Mutating a nanobody against a cystatin domain-containing protein

The target is a cystatin domain-containing protein from Lepisosteidae.

Target sequence: APEPISTSDPGARHAADFAMQVHNELSKNEYAFRIIRIESASFEMFPPSRVEYFLTAEVGRTVCRNEQGLNPSGCALQSGADAKTVVCRFVVLAVPNSSVPSHLLEDQCQ

Starting nanobody binder: QVQLQESGGGLVQPGGSLRLSCAASGTIPDIRSLGWYRQAPGKERELVASISRYGIIFYAESVEGRFTISRDNVKNTLYLQMNSLKPEDTAMYYCRDYTTGSWGQGTQVTVSS

Predicted starting complex, target first:
């Protein structure tokens, strides 16, 4: 079973950012979403080096249009009447501290 | 909670084919993200293939081009079509539900002449 890990863990944070980027690339949303906060994180090891991160994150619609290759972490959130936030669950396969590409295994948002 | 039951394993010659099934049941009605894993004797369990609720598919490099993952959302059943089987594909194959992290009990695939 996945074990809890700090939502501040660098690997969990990196996995969340990766998942958000892939989510935006695959979605048809007019504006890109970004991570507001990681609500919970857990992980499971698949030795010798693979990790599956299970993440729940609050994400918000930004002022940046959803264009291929955009990194949404620098984008301001839409506010006021235009504010939109949702909770997403992500599962990411990663090899921490490595250039091996990550993979998004689960992407479920409200 | 979700319950997962694998079937379709067996003994097959190299170059043969098998189709694995994983029936999902329980209290969760939504289309789910699911995956196939395998564990050979003396080795760690590894991801073979997965399919997300949006239909995003991943294959391990060792099976890409030979295995095909699919699902039937009406029957809540996950499939793995395994073609061109090799002795190194011999393993216990497990289904996993990513929402709960639950595993099935597994079905044995043995590729041997």
């Amino acid at each position: 079973a996945p074990e809890p890990i700090s939502t501040s863990d660098p690997g969990a944070r990196h996995a969340a950012d990766f998942a958000m980027q892939v989510h935006n690339e695959l979605s048809k949303n007019e504006y890109a979403f970004r991570i507001i906060r990681i609500e919970s994180a857990s992980f499971e090891m698949f030795p010798p080096s693979r990790v599956e991160y299970f993440l729940t994150a609050e994400v918000g619609r930004t002022v940046c249009r959803n264009e291929q290759g955009l990194n949404p972490s620098g984008c301001a959130l839409q506010s006021g009447a235009d504010a939109k936030t949702v909770v997403c669950r992500f599962v990411v396969l990663a090899v921490p501290n490595s250039s091996v590409p990550s993979h998004l295994l689960e992407d479920q948002c409200q | 909670q979700v319950q997962l039951q694998e079937s379709g394993g067996g003994l097959v010659q190299p170059g043969g084919s098998l189709r694995l099934s994983c029936a999902a049941s329980g209290t969760i009605p939504d289309i789910r993200s699911l995956g196939w894993y395998r564990q050979a004797p003396g080795k760690e369990r590894e991801l073979v293939a997965s399919i997300s609720r949006y239909g995003i598919i991943f294959y391990a490099e060792s099976v890409e081009g030979r295995f095909t993952i699919s699902r039937d959302n009406v029957k809540n059943t996950l499939y793995l079509q395994m073609n061109s089987l090799k002795p190194e594909d011999t393993a216990m194959y497990y289904c996993r539900d990513y929402t709960t992290g639950s595993w099935g009990q597994g079905t044995q695939v043995t590729v041997s002449s």

Every structure and outcome described here is a model's prediction, and none comes from an experiment.

With each chain numbered sequentially, the binder's Ile28 lies in CDR1 and has no stable target contact. Does Ile28 to Leu push predicted affinity up or down? Neither direction, it seems. Leucine finds no lasting partner either, which probably explains the tie. The starting design remains the running best.

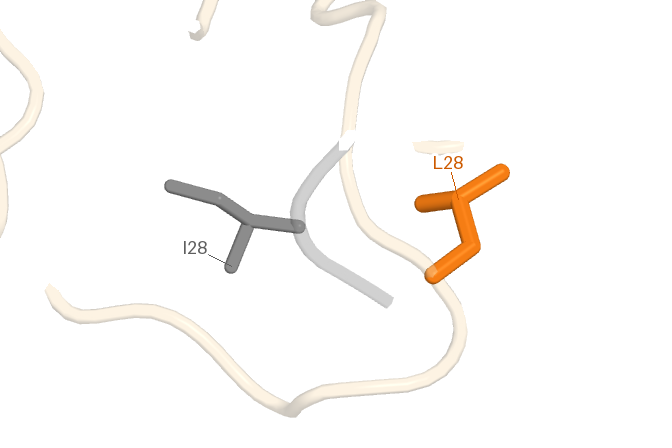
Ile28 to Leu, with the old side chain gray and the new one orange; target residues, blue in close-ups, are too distant to appear here. Only one of the repeated predictions is pictured each time, with dashes for its possible hydrogen bonds; the text counts only contacts that most of the models share.

In CDR1, Asp30 has no regular partner, while Ser33 hydrogen-bonds to and rests against the target's Glu106. Would you keep, cut or shrug at Asp30 to Thr with Ser33 to Asn? Cut; predicted binding worsens. The variant cannot be placed reliably on the target. Asparagine may be too large to replace serine, though either mutation could be responsible.

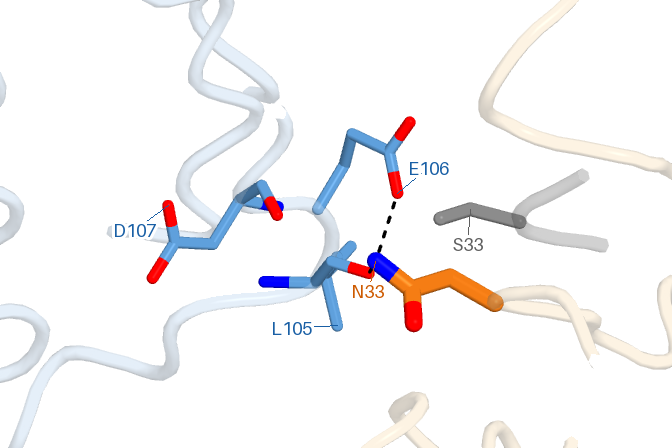
Ser33 to Asn, with target residues Leu105, Glu106 and Asp107.

Phe58 in CDR2 lies against the target's Leu93 and His103. Is Phe58 to His expected to increase affinity? No; little change is expected. Histidine retains both contacts and adds a hydrogen bond to His103, which may only repay the cost of taking a polar ring out of water. Phenylalanine stays.

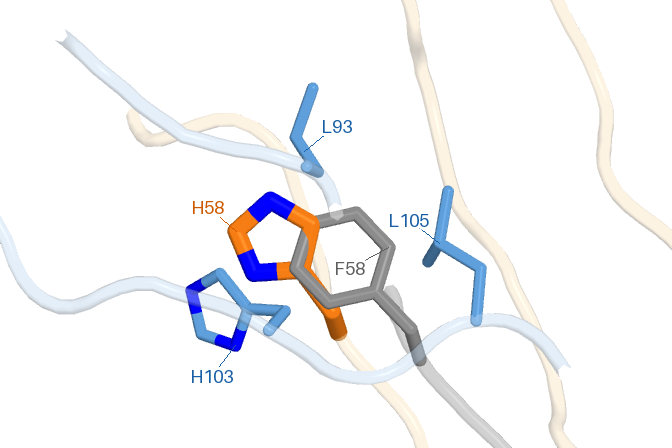
Phe58 to His, with target residues Leu93, His103 and Leu105.

Arg53 in CDR2 only grazes the target's Glu106, Asp107 and Gln108. Which way does Arg53 to Gln move computed affinity? Neither way, apparently. Glutamine settles against Asp107 and hydrogen-bonds to its backbone, but losing a positive charge near acidic residues may offset that gain. The running best is unchanged.

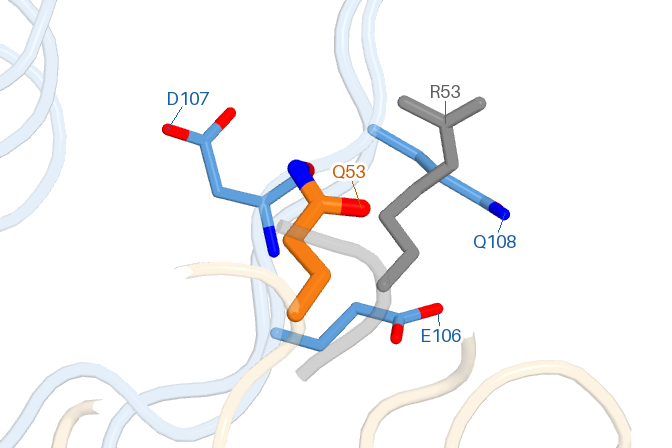
Arg53 to Gln, with target residues Glu106, Asp107 and Gln108.

What is your call on Phe58 to Met, replacing the binder's ring beside the target's Leu93 and His103: keep, cut or indifferent? Indifferent; modelled binding is flat, and Phe58 stays. Flexible, nonpolar methionine reaches the same partners, suggesting that this patch does not require an aromatic ring.

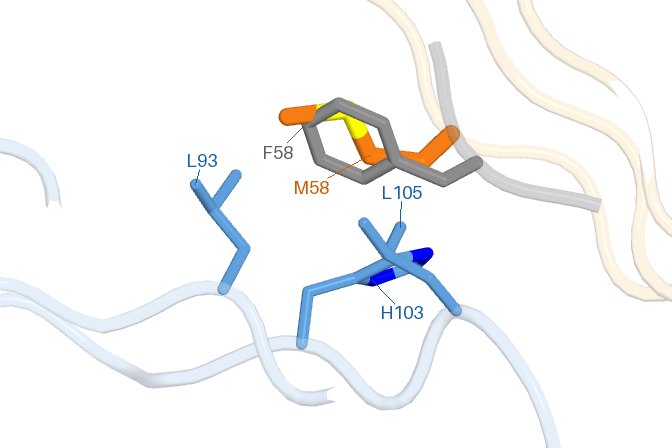
Phe58 to Met, with target residues Leu93, His103 and Leu105.

The binder's Arg53 skims the target around Asp107, and Thr99 in CDR3 makes a backbone hydrogen bond to the target's Arg89. Is Arg53 to Lys with Thr99 to Ser expected to increase affinity? Yes, and this variant becomes the running best. Lysine lies against Asp107, forming a salt bridge and a hydrogen bond to its backbone, while serine preserves the Arg89 bond. The binder's Phe58 gains contact with target Arg50, and its Tyr37 loses packing against target Glu52. The shorter lysine may fit Asp107 better, but the mutations share the credit.

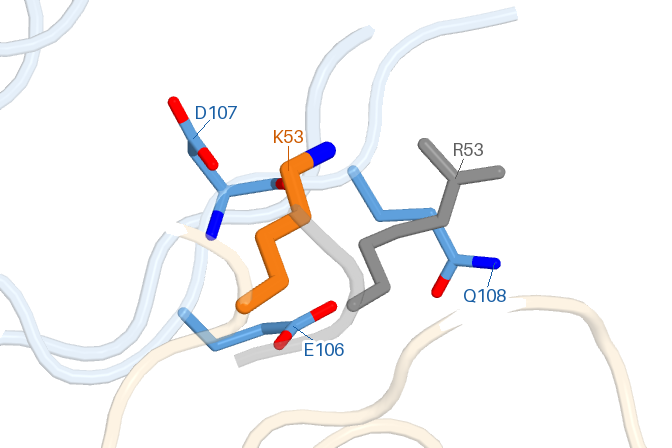
Arg53 to Lys, with target residues Glu106, Asp107 and Gln108.

Tyr54 in CDR2 touches the target's Leu26 and Asp107, hydrogen-bonding to the latter. Does Tyr54 to His send predicted affinity up or down? Up, so histidine joins the running best. It makes the same contacts, and the binder's Tyr37 regains its packing against target Glu52. A smaller ring may sit more comfortably, although the local contacts do not explain the gain.

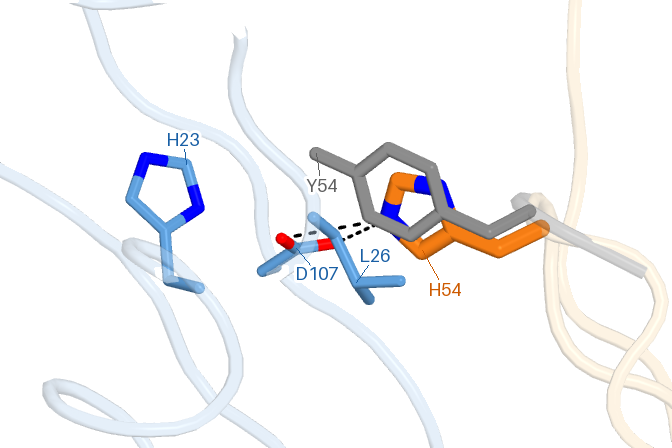
Tyr54 to His, with target residues His23, Leu26 and Asp107.

Ser50 in CDR2 brushes the target's Leu105, while Arg96 in CDR3 forms salt bridges with target Glu44 and Glu52 and leans on target Phe54. Should Ser50 to Tyr with Arg96 to Met be kept or cut? Cut; predicted binding is far worse. No dependable pose emerges. Neutral methionine cannot form those salt bridges, and tyrosine may crowd the interface, so both are plausible causes.

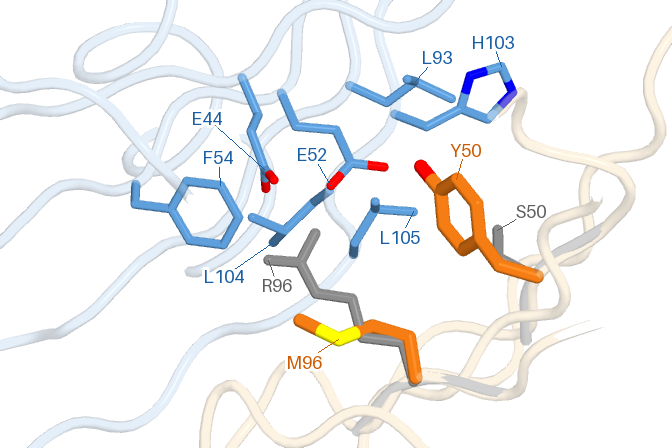
Ser50 to Tyr and Arg96 to Met, overlaid on the earlier pose, with target residues including Glu44, Glu52, Phe54 and Leu105.

The binder's Ser33 now hydrogen-bonds to the backbone of target Leu105 as well as to target Glu106, against which it rests. Is Ser33 to Val expected to increase affinity? No; a large decrease is expected. Valine holds no consistent contact and the binder shifts, with its Lys53 leaving target Asp107 for Glu106. The likely trouble is a branched, nonpolar side chain where a small hydroxyl fitted.

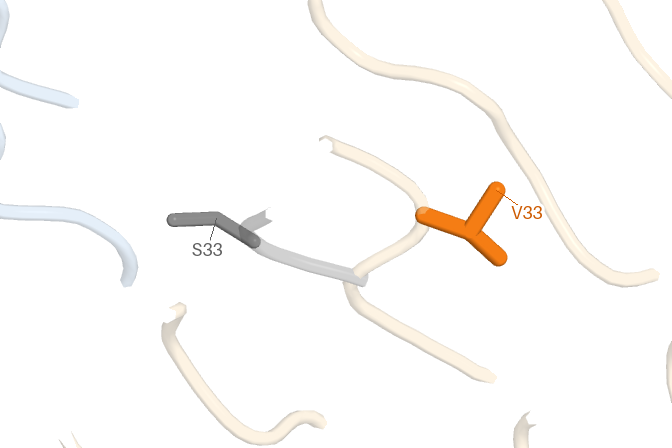
Ser33 to Val, with the earlier binder overlaid on the new pose and no target residue near enough to draw.

In your opinion, does Ser50 to Arg, where the binder only just reaches target Leu105, raise or lower modelled affinity? It lowers it. Arginine contacts Leu105, hydrogen-bonds to its backbone and forms a salt bridge with target Glu106. However, the binder's Ser33 loses its own Leu105 bond and Glu106 packing, and its Leu47 leaves target Leu93. The new contacts seem to displace more useful ones.

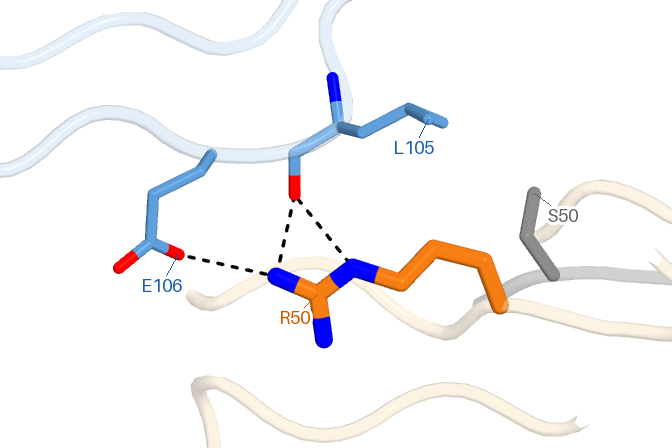
Ser50 to Arg, with target residues Leu105 and Glu106.

Ser33 to Arg replaces the binder's hydrogen-bonding partner for target Leu105 and Glu106. Keep, cut or indifferent? Cut; computed binding worsens sharply, and the binder's placement becomes uncertain. A positive charge could complement glutamate, but there is probably no room for so long a side chain.

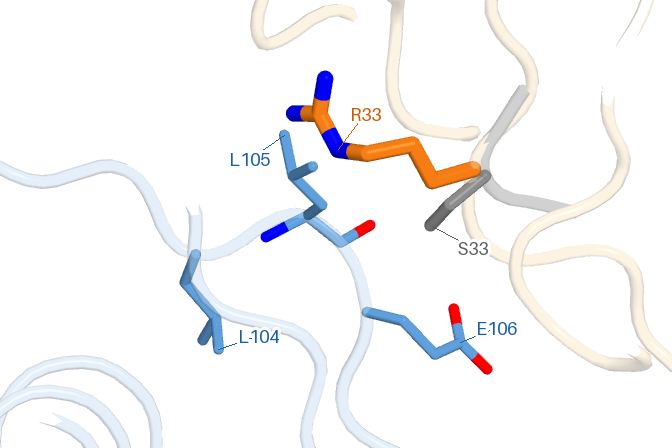
Ser33 to Arg, overlaid on the earlier pose, with target residues Leu104, Leu105 and Glu106.

The binder's Ser33 bonds to target Leu105 and Glu106, and its Phe58 meets target Arg50, Leu93 and His103. Is Ser33 to Phe with Phe58 to Tyr expected to increase affinity? No; a steep drop is expected. Phe33 lies against target Glu106 and Gln108 without serine's hydrogen bonds, while Tyr58 keeps Leu93 and His103 and hydrogen-bonds to Arg50. Other variants make bulk at position 33 the likelier cause, though this pair cannot establish that.

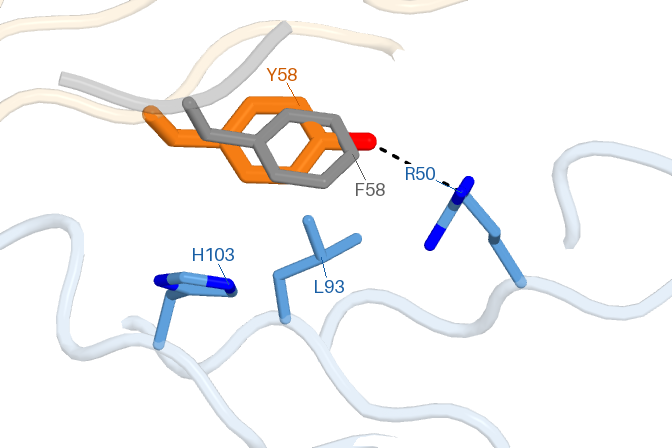
Phe58 to Tyr, with target residues Arg50, Leu93 and His103.

In CDR3, Tyr98 covers the target's Leu105 and Glu106, while Ser99 now only skims target Arg89 and Glu106. Does Tyr98 to Ser with Ser99 to His push predicted affinity up or down? Far down. The modelled arrangement is too uncertain to assign contacts. Removing the ring may leave a gap over Leu105, and histidine may add a poor fit of its own.

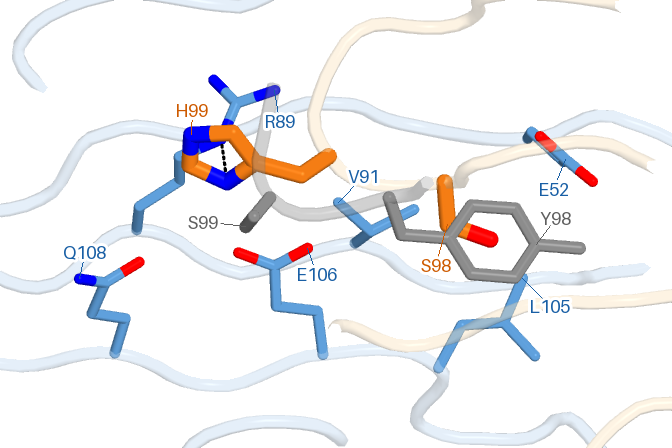
Tyr98 to Ser and Ser99 to His, with target residues including Arg89, Val91, Leu105 and Glu106.

The binder's Lys53 holds target Asp107, and its Phe58 sits against target Arg50, Leu93 and His103. What is your call on Lys53 to Phe with Phe58 to Arg? Cut; predicted binding is much weaker, and no trustworthy pose results. Phenylalanine's side chain cannot hydrogen-bond to the Asp107 backbone, and arginine brings positive charge near Arg50; either could contribute.

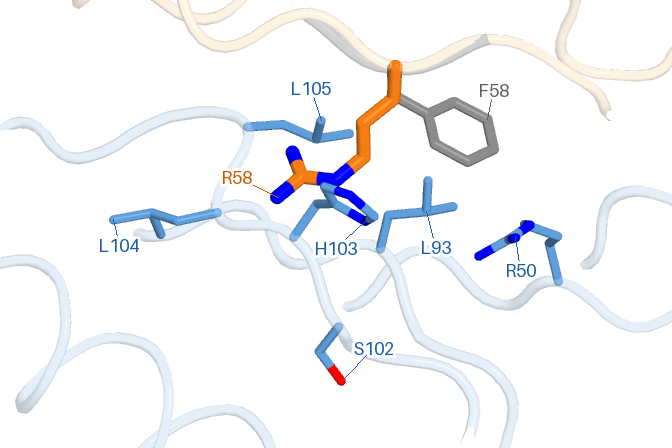
Phe58 to Arg, overlaid on the earlier pose, with target residues including Arg50, Leu93 and His103.

The binder's Lys53 and His54 both hydrogen-bond to target Asp107, and His54 also touches target Leu26. Is Lys53 to Arg with His54 to Tyr, restoring the starting residues, expected to increase affinity? No; a large decrease is expected. Both hydrogen bonds survive and arginine adds a salt bridge to target Glu106, but the binder's Leu47 and Phe58 lose target Leu93 and Arg50, respectively. The smaller pair may seat the binder better, though the contacts hardly explain so large a drop.

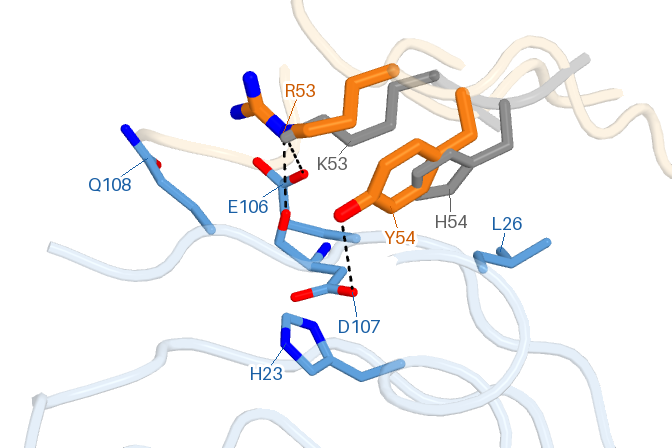
Lys53 to Arg and His54 to Tyr, with target residues including Leu26, Glu106, Asp107 and Gln108.

Ser52 in CDR2 lightly contacts the target's Leu104 and Leu105, and the binder's Arg96 pairs with target Glu44 and Glu52 beside Phe54. Which way does Ser52 to Thr with Arg96 to Phe move computed affinity? Steeply down. The variant has no convincing placement. Losing the salt bridges is again a likely cause, although threonine's extra methyl group may also matter.

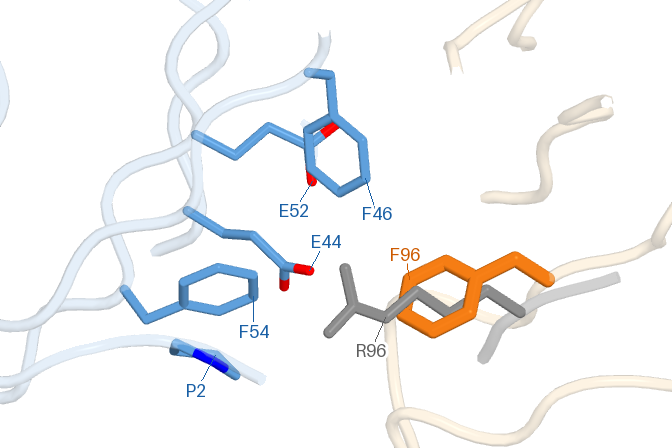
Arg96 to Phe, with target residues including Glu44, Phe46, Glu52 and Phe54.

The binder's Phe58 rests on target Arg50, Leu93 and His103, and its Tyr98 on target Leu105 and Glu106. Would you keep or cut Phe58 to Ile with Tyr98 to Asn? Cut; modelled binding worsens greatly. Isoleucine retains Leu93 and His103 but not Arg50, asparagine makes only glancing contacts, and the binder's Ser33 loses its Glu106 bond. Lost aromatic packing probably outweighs new contacts from the binder's Arg32 and Ser99.

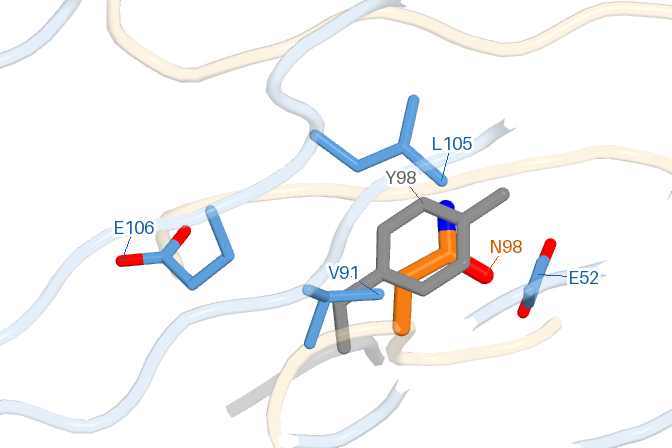
Tyr98 to Asn, with target residues Glu52, Val91, Leu105 and Glu106.

In CDR1, Ile31 has no persistent target contact, while Ser33 hydrogen-bonds to target Leu105 and Glu106. Is Ile31 to Leu with Ser33 to Gly expected to increase affinity? Yes, an increase is expected, and both mutations enter the running best. Leu31 makes a backbone hydrogen bond to target Gln108, and Gly33 makes one to Glu106. Having no side chain, glycine may let the loop approach more closely, but neither mutation is tested alone.

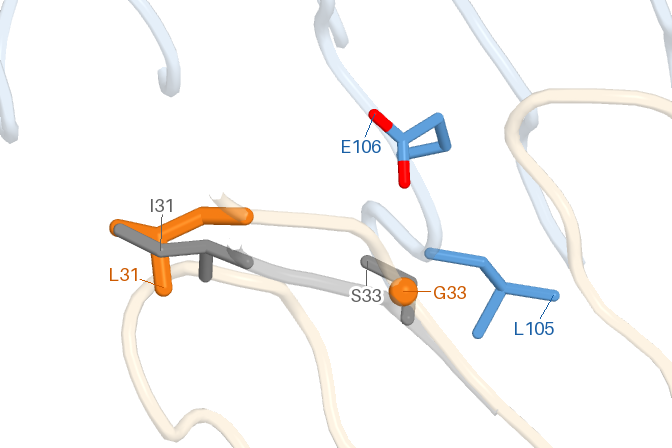
Ile31 to Leu and Ser33 to Gly, with target residues Leu105 and Glu106.

The overall best design carries Ile31 to Leu, Ser33 to Gly, Arg53 to Lys, Tyr54 to His and Thr99 to Ser, and is predicted to bind far better than the start.

Final sequence: QVQLQESGGGLVQPGGSLRLSCAASGTIPDLRGLGWYRQAPGKERELVASISKHGIIFYAESVEGRFTISRDNVKNTLYLQMNSLKPEDTAMYYCRDYSTGSWGQGTQVTVSS

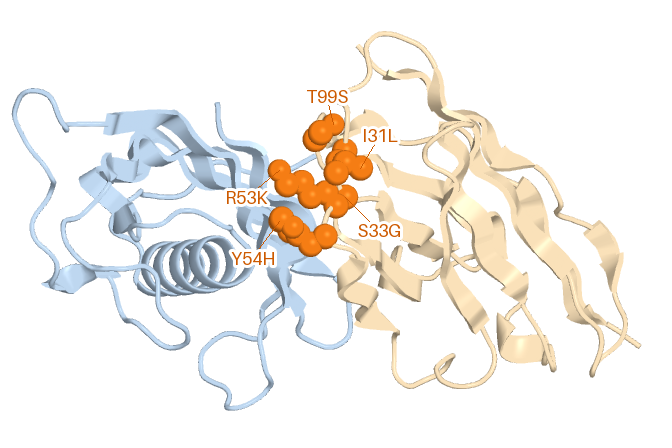
The final complex, with the target pale blue, the binder pale orange and side chains that differ from the start as orange spheres.

The predictions favor a binder that fits closely along the target's Leu105 to Gln108. That means a very small residue at binder position 33, best of all glycine paired with Leu31, and Lys53 and His54 to hydrogen-bond with target Asp107. They also favor retaining the binder's positive Arg96 at target Glu44 and Glu52, and its aromatic Tyr98 over target Val91, Leu105 and Glu106, although both lessons rest on paired mutations.

Binder position 58 covers target Leu93 and His103, with phenylalanine, histidine and methionine faring alike in the starting design. The framework adds contacts that no variant tests directly: Tyr37 and Trp103 against target Phe46, and Leu47 against target Leu93. The predictions argue against anything larger than serine at binder position 33, bulk at 50, a neutral residue at 96 or a small one at 98, and against adding a salt bridge at the expense of existing packing and hydrogen bonds.